# Mutating a nanobody against a PLAT domain-containing protein

The target is a PLAT domain-containing protein from Orbiliaceae, possibly one domain of it.

Target sequence: MASAFSITITIKNDADFPLTFTGYGGQAGSDFETYPPQVISEHSSETFKETLEEIKNSTEGNASWNMLDQENFDFVDLKLVWLSGEQPLFKAEITGDENGKYELTSTVDGSTKVNVTVTLSKK

Starting nanobody, numbered sequentially along the chain: QVQLQESGGGLVQPGGSLRLSCAASGSISRFDAMGWYRQDPGKGRELVALIYRNGYPYYAGSVKGRFTISRDNAKNTVYLEMSSLKPEDTAVYYCNAQQGRRGRRGPLFWGQGTQVTVSS

In silico complex, binder last:
Amino acid sequence: MASAFSITITIKNDADFPLTFTGYGGQAGSDFETYPPQVISEHSSETFKETLEEIKNSTEGNASWNMLDQENFDFVDLKLVWLSGEQPLFKAEITGDENGKYELTSTVDGSTKVNVTVTLSKK
Amino acid sequence: QVQLQESGGGLVQPGGSLRLSCAASGSISRFDAMGWYRQDPGKGRELVALIYRNGYPYYAGSVKGRFTISRDNAKNTVYLEMSSLKPEDTAVYYCNAQQGRRGRRGPLFWGQGTQVTVSS
């Protein structure tokens, strides 16, 4: 049967350098309909989507990217963690921004079909 | 400890072309990015081009469309093809490799530089 749950994640990279993919994880039985992007170019957006079969009530997923800041050589990691299913959750964080140059915001909408927008921007 | 060795610099007329090479003493597939910075006397180093682990190229605006970065993982070498060279491209070009640790600043590796001079 078609999946009852999904999470669609759009990442807006409003910074001057690209985000490059470092990995993903998740439980068996969930599938990326669209895989996390290998690159999110500077001043661009990319979208990916994970679905969950209804027989499984929830699953955890995660994905991460790295931005190599060429002005100060910080290695800024973006990490997303989510729980899909009946009680969806989403969390985003950055680490490695030693110079405090970046701001991360997110919006989350929906319940069974969750839409997330994460924006990384320069302060 | 990785060592980086540049070659291919020299004197060229405006409008000319050069190919820089950067050979690494070990596998370059472990770096998050490799590429080139350049430096004029009395100025700081300026980014020219990078190639990321996944093959994505990144260029400074001043060289986009004129320079092409590439790599050969089997030869542990990164190349910079420079065309339509201008006197403003005159600089010492340094190979750079970047290896990050998750969530922190990681080590940078630099070559010793190769001179590129664009002059009539």

All structures and binding effects described here were predicted by computation, and none was measured in a laboratory.

## Round 1

Tyr58→Phe in CDR2 and Pro107→Glu in CDR3 were together expected to enhance affinity, and this variant became the parent. Phe58 gave up the tyrosine's hydrogen bond to the backbone of target Asp16 but still lay against Phe17, Pro18 and Glu42, suggesting that the ring mattered more than its hydroxyl. Binder Tyr56 gained a hydrogen bond to target Glu42, while binder Gly103 lost a backbone one. Neither residue at 107 made steady contact.

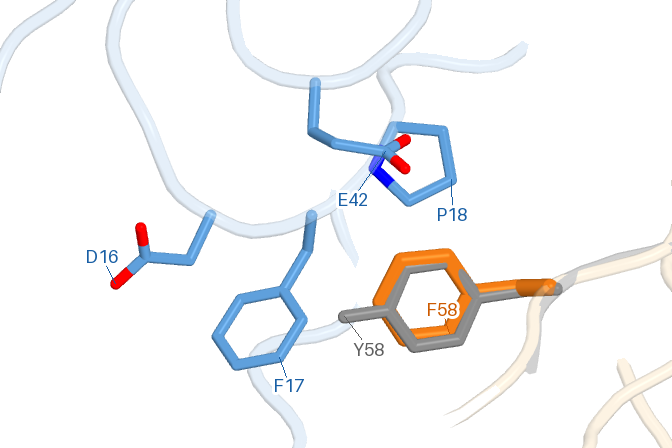
Tyr58→Phe beside target Asp16, Phe17, Pro18 and Glu42, with the old side chain gray, the new one orange and target residues blue. Only one of the repeated predictions is pictured each time, with dashes for its possible hydrogen bonds; the description keeps to bonds found in a majority of the models.

## Round 2

Asn54→Phe in CDR2 with Leu108→Val in CDR3 was superior by the score, and both were kept. Asn54 had hydrogen-bonded to the backbone of target Gln38; Phe54 instead rested on Phe21, Gln38 and Val39, a largely nonpolar patch that plausibly suited a ring. Val108 retained the leucine's contact with target Phe73 and added Phe75. Binder Tyr52 also gained a hydrogen bond to target Gln70, though binder Asp32 and Arg105 each lost a contact.

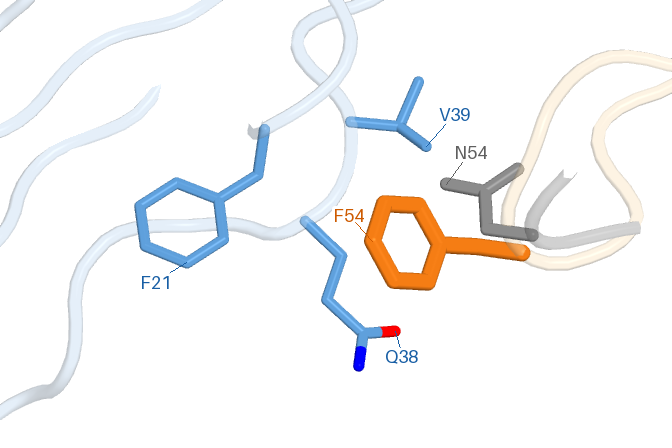
Asn54→Phe with target Phe21, Gln38 and Val39.

## Round 3

Tyr56→Phe in CDR2 and Arg105→Leu in CDR3 were expected to hurt badly, so the parent stayed. Phe56 still touched target Pro18 and Val39, but without a hydroxyl it could not hydrogen-bond to Ser41 and Glu42. Binder Phe54 lost some packing, and Tyr52 lost its bond to target Gln70. Leu105 leaned on target Glu98, which the arginine had only grazed.

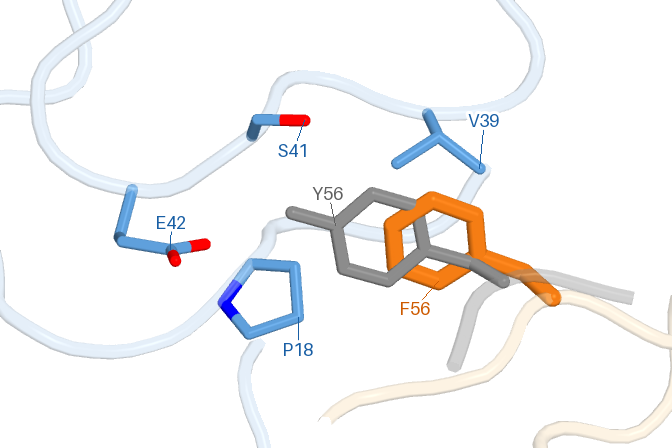
Tyr56→Phe with target Pro18, Val39, Ser41 and Glu42.

## Round 4

Tyr56→Phe, now paired with Arg101→Lys in CDR3, was far inferior to the parent by the score. The same hydroxyl bonds disappeared, and binder Tyr52 and Phe54 again lost contacts. Position 101 was marginal, with arginine brushing target Phe75 and Asp77 and lysine only Phe75, so the missing hydroxyl was the likelier cause.

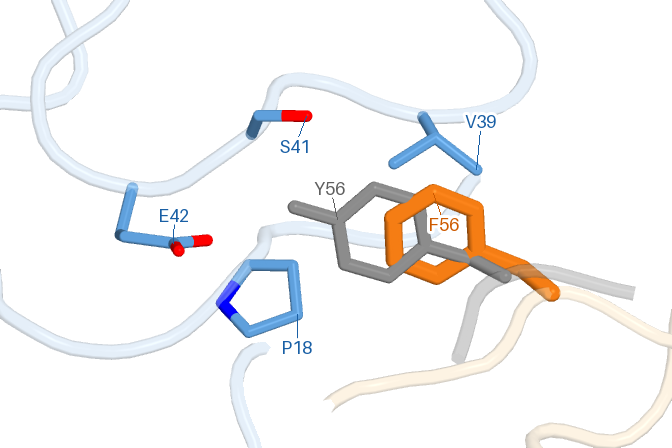
Tyr56→Phe shown against target Pro18, Val39, Ser41 and Glu42.

## Round 5

Two CDR2 mutations, Tyr52→Trp and Phe54→Trp, were expected to reduce affinity sharply and were dropped. Tyr52 had covered target Pro18, Thr20 and Leu68 and hydrogen-bonded to Gln70, while Phe54 had occupied the patch around target Val39. The variant could not be placed reliably. Two larger rings may have crowded the site, but there were no new contacts to check this against.

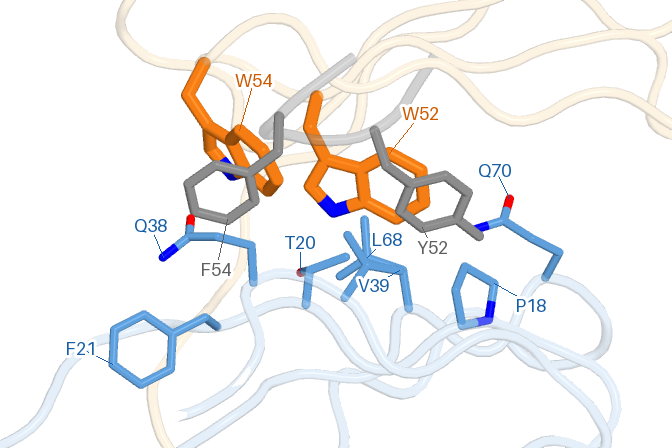
Tyr52→Trp and Phe54→Trp with target Pro18, Thr20, Phe21, Gln38, Val39, Leu68 and Gln70.

## Round 6

By the score, Tyr56→Ile with Arg101→Gln fell far below the parent. Ile56 reached only target Val39, giving up Pro18 and the bonds to Ser41 and Glu42. A branched aliphatic side chain apparently replaced neither ring nor hydroxyl. Gln101 merely skimmed target Phe75, and binder Tyr52 again lost its bond to target Gln70.

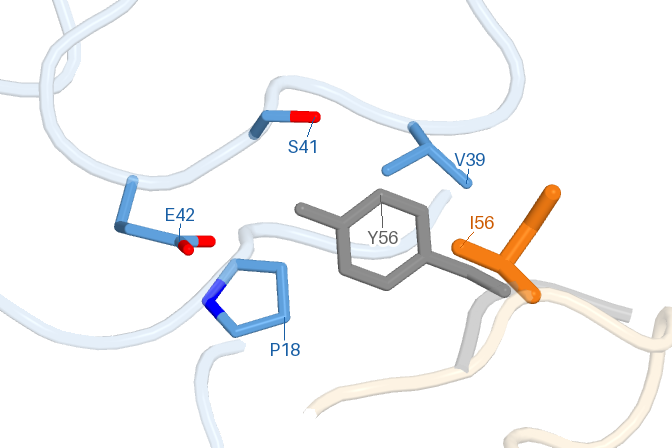
Tyr56→Ile with target Pro18, Val39, Ser41 and Glu42.

## Round 7

Tyr56→Asp and the reversion Val108→Leu were expected to hurt severely, and neither was kept. No dependable binding geometry emerged. Leu108 had been tolerated in the starting design, so suspicion fell on Asp56, which removed the ring and would have brought negative charge near target Glu42.

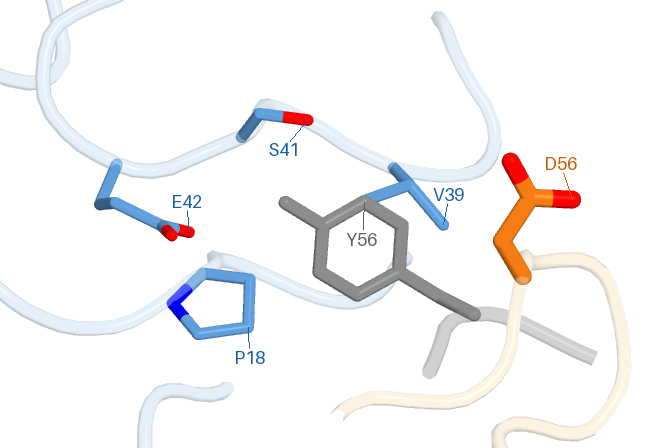
Tyr56→Asp with target Pro18, Val39, Ser41 and Glu42.

## Round 8

Gly100→Ser and Arg102→Gly, both in CDR3, left predicted affinity about unchanged, and the parent was retained. Ser100 settled against target Phe75, which the glycine had scarcely reached. Gly102 forfeited the arginine's hydrogen bond to target Ser64. The gain and loss may have cancelled, or both may have been small.

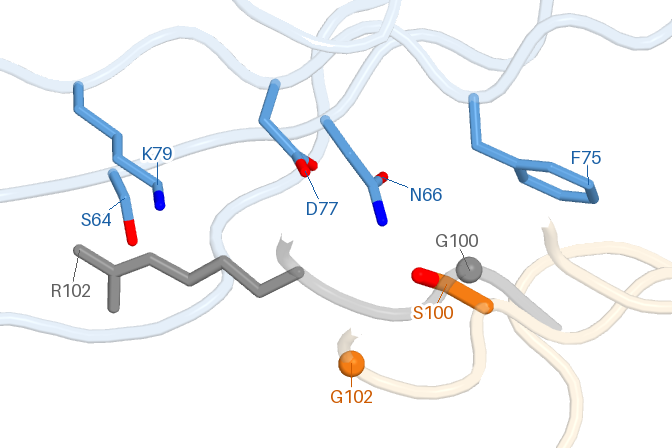
Gly100→Ser and Arg102→Gly with target Ser64, Asn66, Phe75, Asp77 and Lys79.

## Round 9

A large reduction in affinity was expected from Phe54→Asp with Arg102→Lys, and the pair was discarded. Asp54 only brushed target Thr20, Gln38 and Val39, and binder Tyr52, Tyr56 and Gln98 each lost a contact. Lys102 lacked the bond to target Ser64, but losing that in round 8 had brought no net penalty. The likelier problem was a short, charged side chain on a patch that favored a ring.

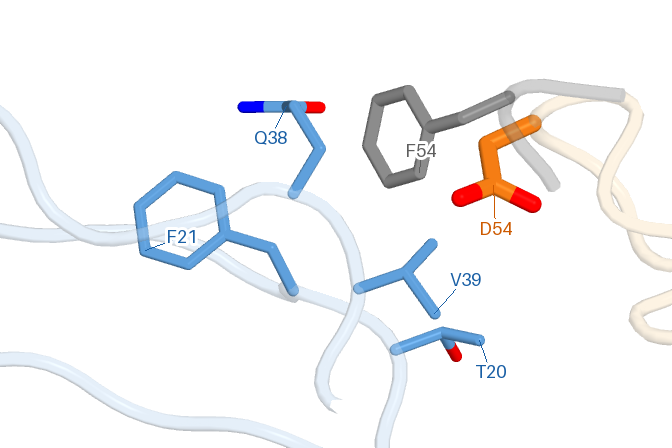
Phe54→Asp with target Thr20, Phe21, Gln38 and Val39.

## Round 10

The CDR3 pair Gln98→Leu and Glu107→Val was much inferior by the score and was set aside. Leu98 kept target Phe73 and Phe75 but lost Leu68 and the glutamine's hydrogen bond to Gln70. Binder Tyr52 lost its own bond to target Gln70, and binder Phe54 loosened. With position 107 hardly touching the target either way, the lost amide at 98 seemed the main cost.

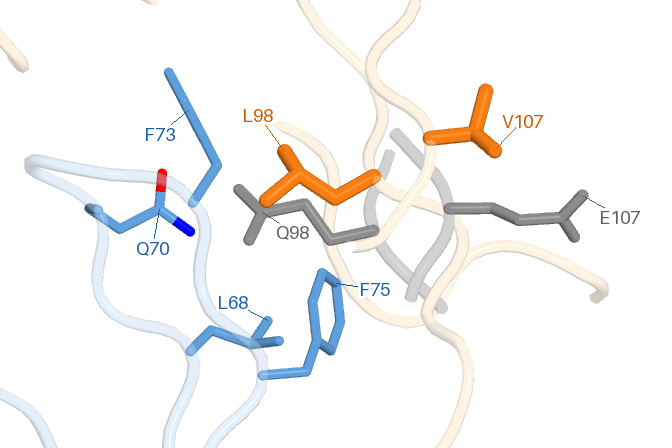
Gln98→Leu and Glu107→Val with target Leu68, Gln70, Phe73 and Phe75.

## Round 11

Gly55→Asp in CDR2 and Gly100→Ala in CDR3 were expected to help, and the variant became the new parent. The alanine's methyl group met target Phe75, although binder Val108 lost that contact. Position 55 made no steady contact before or after, yet nearby binder Arg53 gained hydrogen bonds to the side chain of target Thr20 and the backbone of Thr20 and Phe21. Asp55 may have reshaped or steadied CDR2, but neither mutation was tested alone.

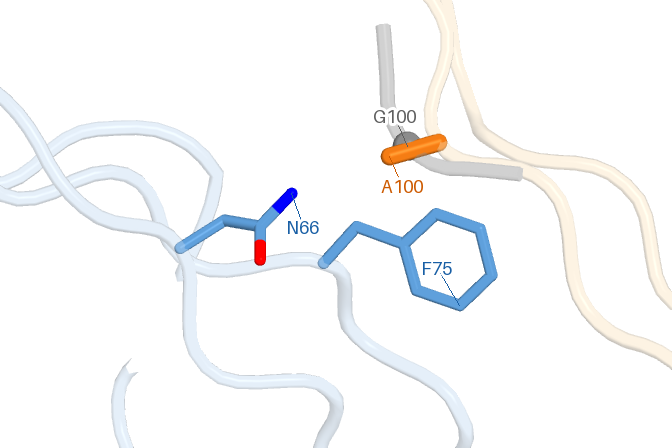
Gly100→Ala with target Asn66 and Phe75.

## Round 12

Tyr56→Arg with Glu107→Leu was expected to reduce affinity greatly, leaving the parent in place. The nanobody adopted a different pose, with Arg56 against target Leu68 and Phe73, away from the tyrosine's site by Ser41 and Glu42. Leu107 made no steady contact. Even a charge complementary to target Glu42 apparently could not stand in for the tyrosine.

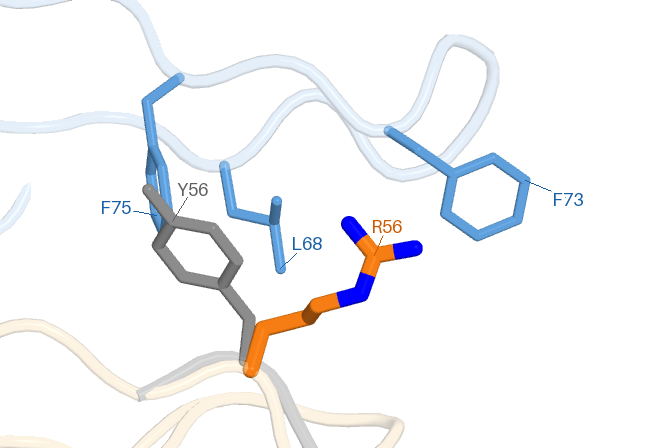
Tyr56→Arg with target Leu68, Phe73 and Phe75, the old binder laid onto the new pose.

## Round 13

Tyr56→Ser and the CDR3 mutation Gly106→Asn were far inferior by the score and were not kept. The binding mode was too uncertain to yield contacts. Gly106 had only skimmed target Phe75. Serine offered a hydroxyl at 56, but probably lacked the reach to deliver it to target Ser41 and Glu42, and had no ring to cover Pro18.

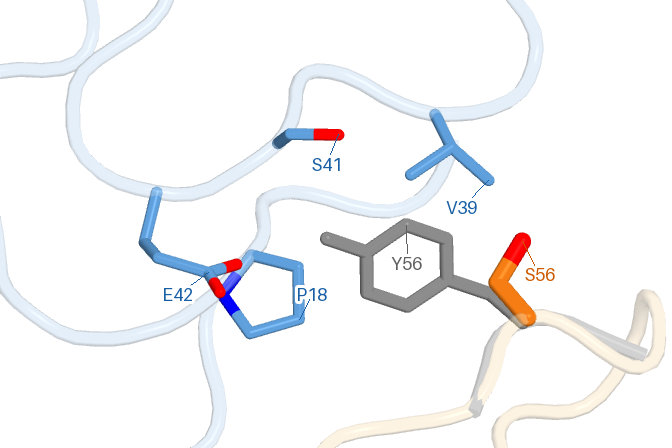
Tyr56→Ser with target Pro18, Val39, Ser41 and Glu42, the variant laid onto the earlier design's pose.

## Round 14

Leu50→Lys in CDR2, combined with Arg105→Tyr, was expected to hurt greatly and was rejected. In the parent, Leu50 lay against target Gln70 and Arg105 formed a salt bridge with target Glu98, a pairing tyrosine could not make. Without a trustworthy pose for the variant, the two effects could not be separated.

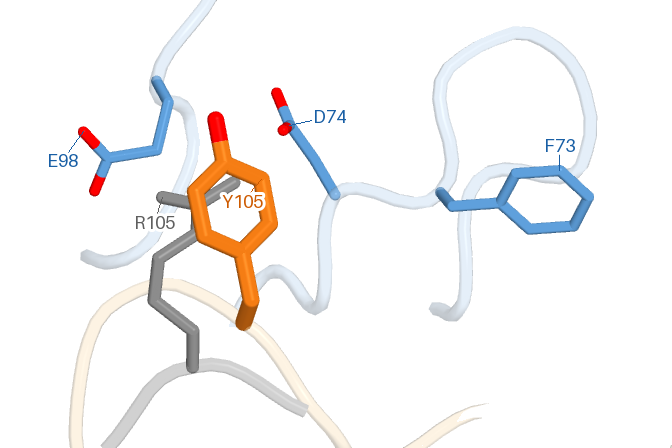
Arg105→Tyr with target Phe73, Asp74 and Glu98, the variant laid onto the earlier design's pose.

## Round 15

Leu50→Lys with Asn96→Asp in CDR3 was also expected to reduce affinity steeply, so the parent stood. Lys50 stayed against target Gln70 and even added a hydrogen bond to it. However, binder Arg53 lost its bonds to target Thr20, binder Gln98 left target Phe73, and Asp96 lost the asparagine's faint touch on that ring. One new hydrogen bond may not have repaid the cost of confining a charge in the interface.

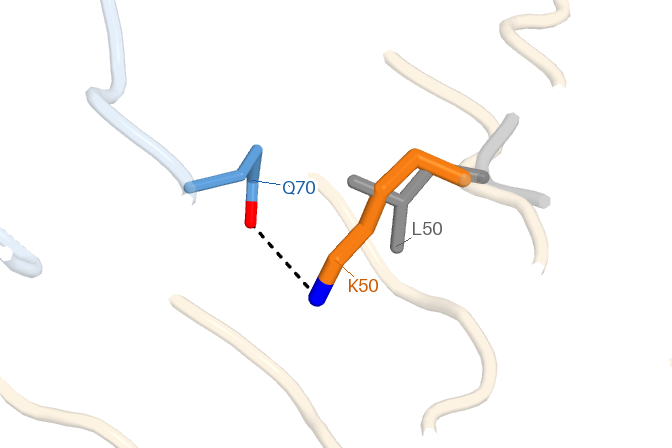
Leu50→Lys with target Gln70.

## Round 16

Pairing Leu50→Lys with Gln99→Leu in CDR3 gave a variant far inferior by the score, which was dropped. No reliable complex was predicted. Gln99 had only grazed target Phe75, and lysine at 50 had now fared poorly with three different partners, suggesting that the space beside target Gln70 favored the nonpolar leucine.

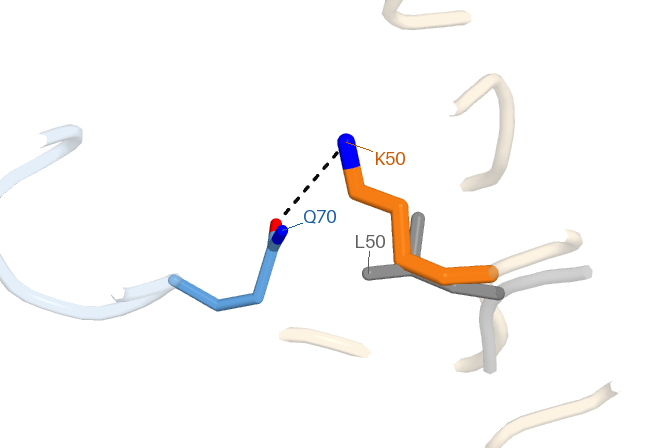
Leu50→Lys shown beside target Gln70.

## Round 17

Ala33→Val in CDR1 with Gly106→Asn was expected to hurt, plainly but not drastically, and the parent was kept. Val33 lightly touched target Gln70 as well as the Leu68 that alanine had brushed. Asn106 rested on target Leu68 and Phe75 and hydrogen-bonded to the backbone of Asp74. These added contacts did not explain the decline, though replacing glycine may have strained the loop.

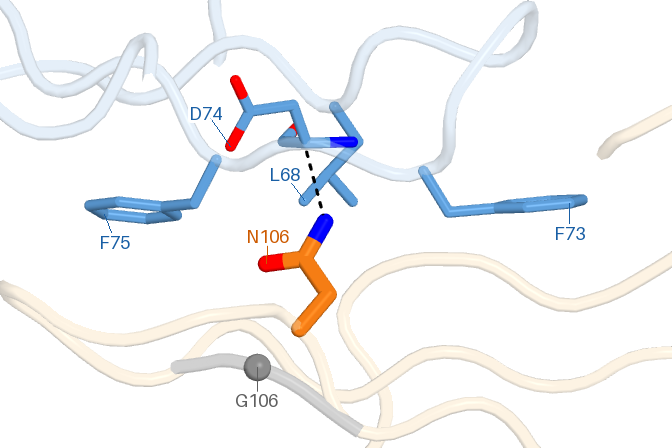
Gly106→Asn with target Leu68, Phe73, Asp74 and Phe75.

## The final design

The best design came from round 11 and carried Asn54→Phe, Gly55→Asp, Tyr58→Phe, Gly100→Ala, Pro107→Glu and Leu108→Val. It was far superior to the start by the score, with a confidently predicted interface.

Final sequence: QVQLQESGGGLVQPGGSLRLSCAASGSISRFDAMGWYRQDPGKGRELVALIYRFDYPFYAGSVKGRFTISRDNAKNTVYLEMSSLKPEDTAVYYCNAQQARRGRRGEVFWGQGTQVTVSS

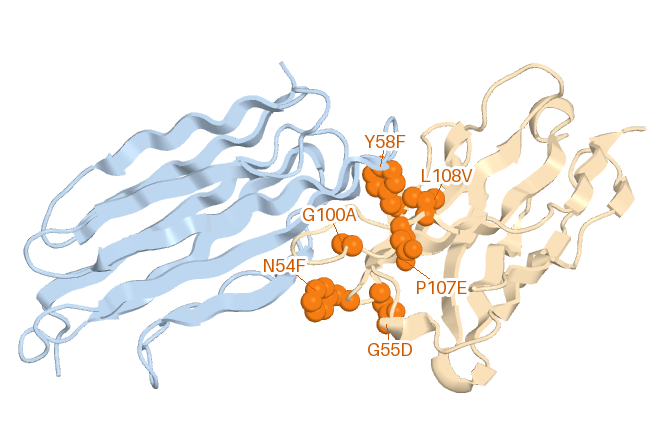
The final complex, with the target pale blue, the binder pale orange and side chains that differ from the start as orange spheres.

## What the target wants from a binder

The predictions favored an aromatic CDR2 spread over the target's loops and strands around Pro18 and Val39. The clearest preference was for binder Tyr56, whose ring packed there while its hydroxyl reached target Ser41 and Glu42. Phenylalanine suited binder positions 54 and 58, and binder Arg53 bonded to the strand at target Thr20 and Phe21.

Target Gln70 was a second anchor, hydrogen-bonded by binder Tyr52, Gln98 and framework Tyr37, and flanked by the nonpolar Leu47 and Leu50. The target's strand residues Phe73 and Phe75 took hydrophobic contacts from binder Ala100, Val108 and framework Trp110, and binder Arg105 paired with target Glu98.

Although mutations always came in pairs, the predictions argued against replacing binder Tyr56, placing lysine at 50 or aspartate at 54, removing the amide at 98, or putting tryptophan at both 52 and 54. Extra contacts alone did not ensure better predicted binding.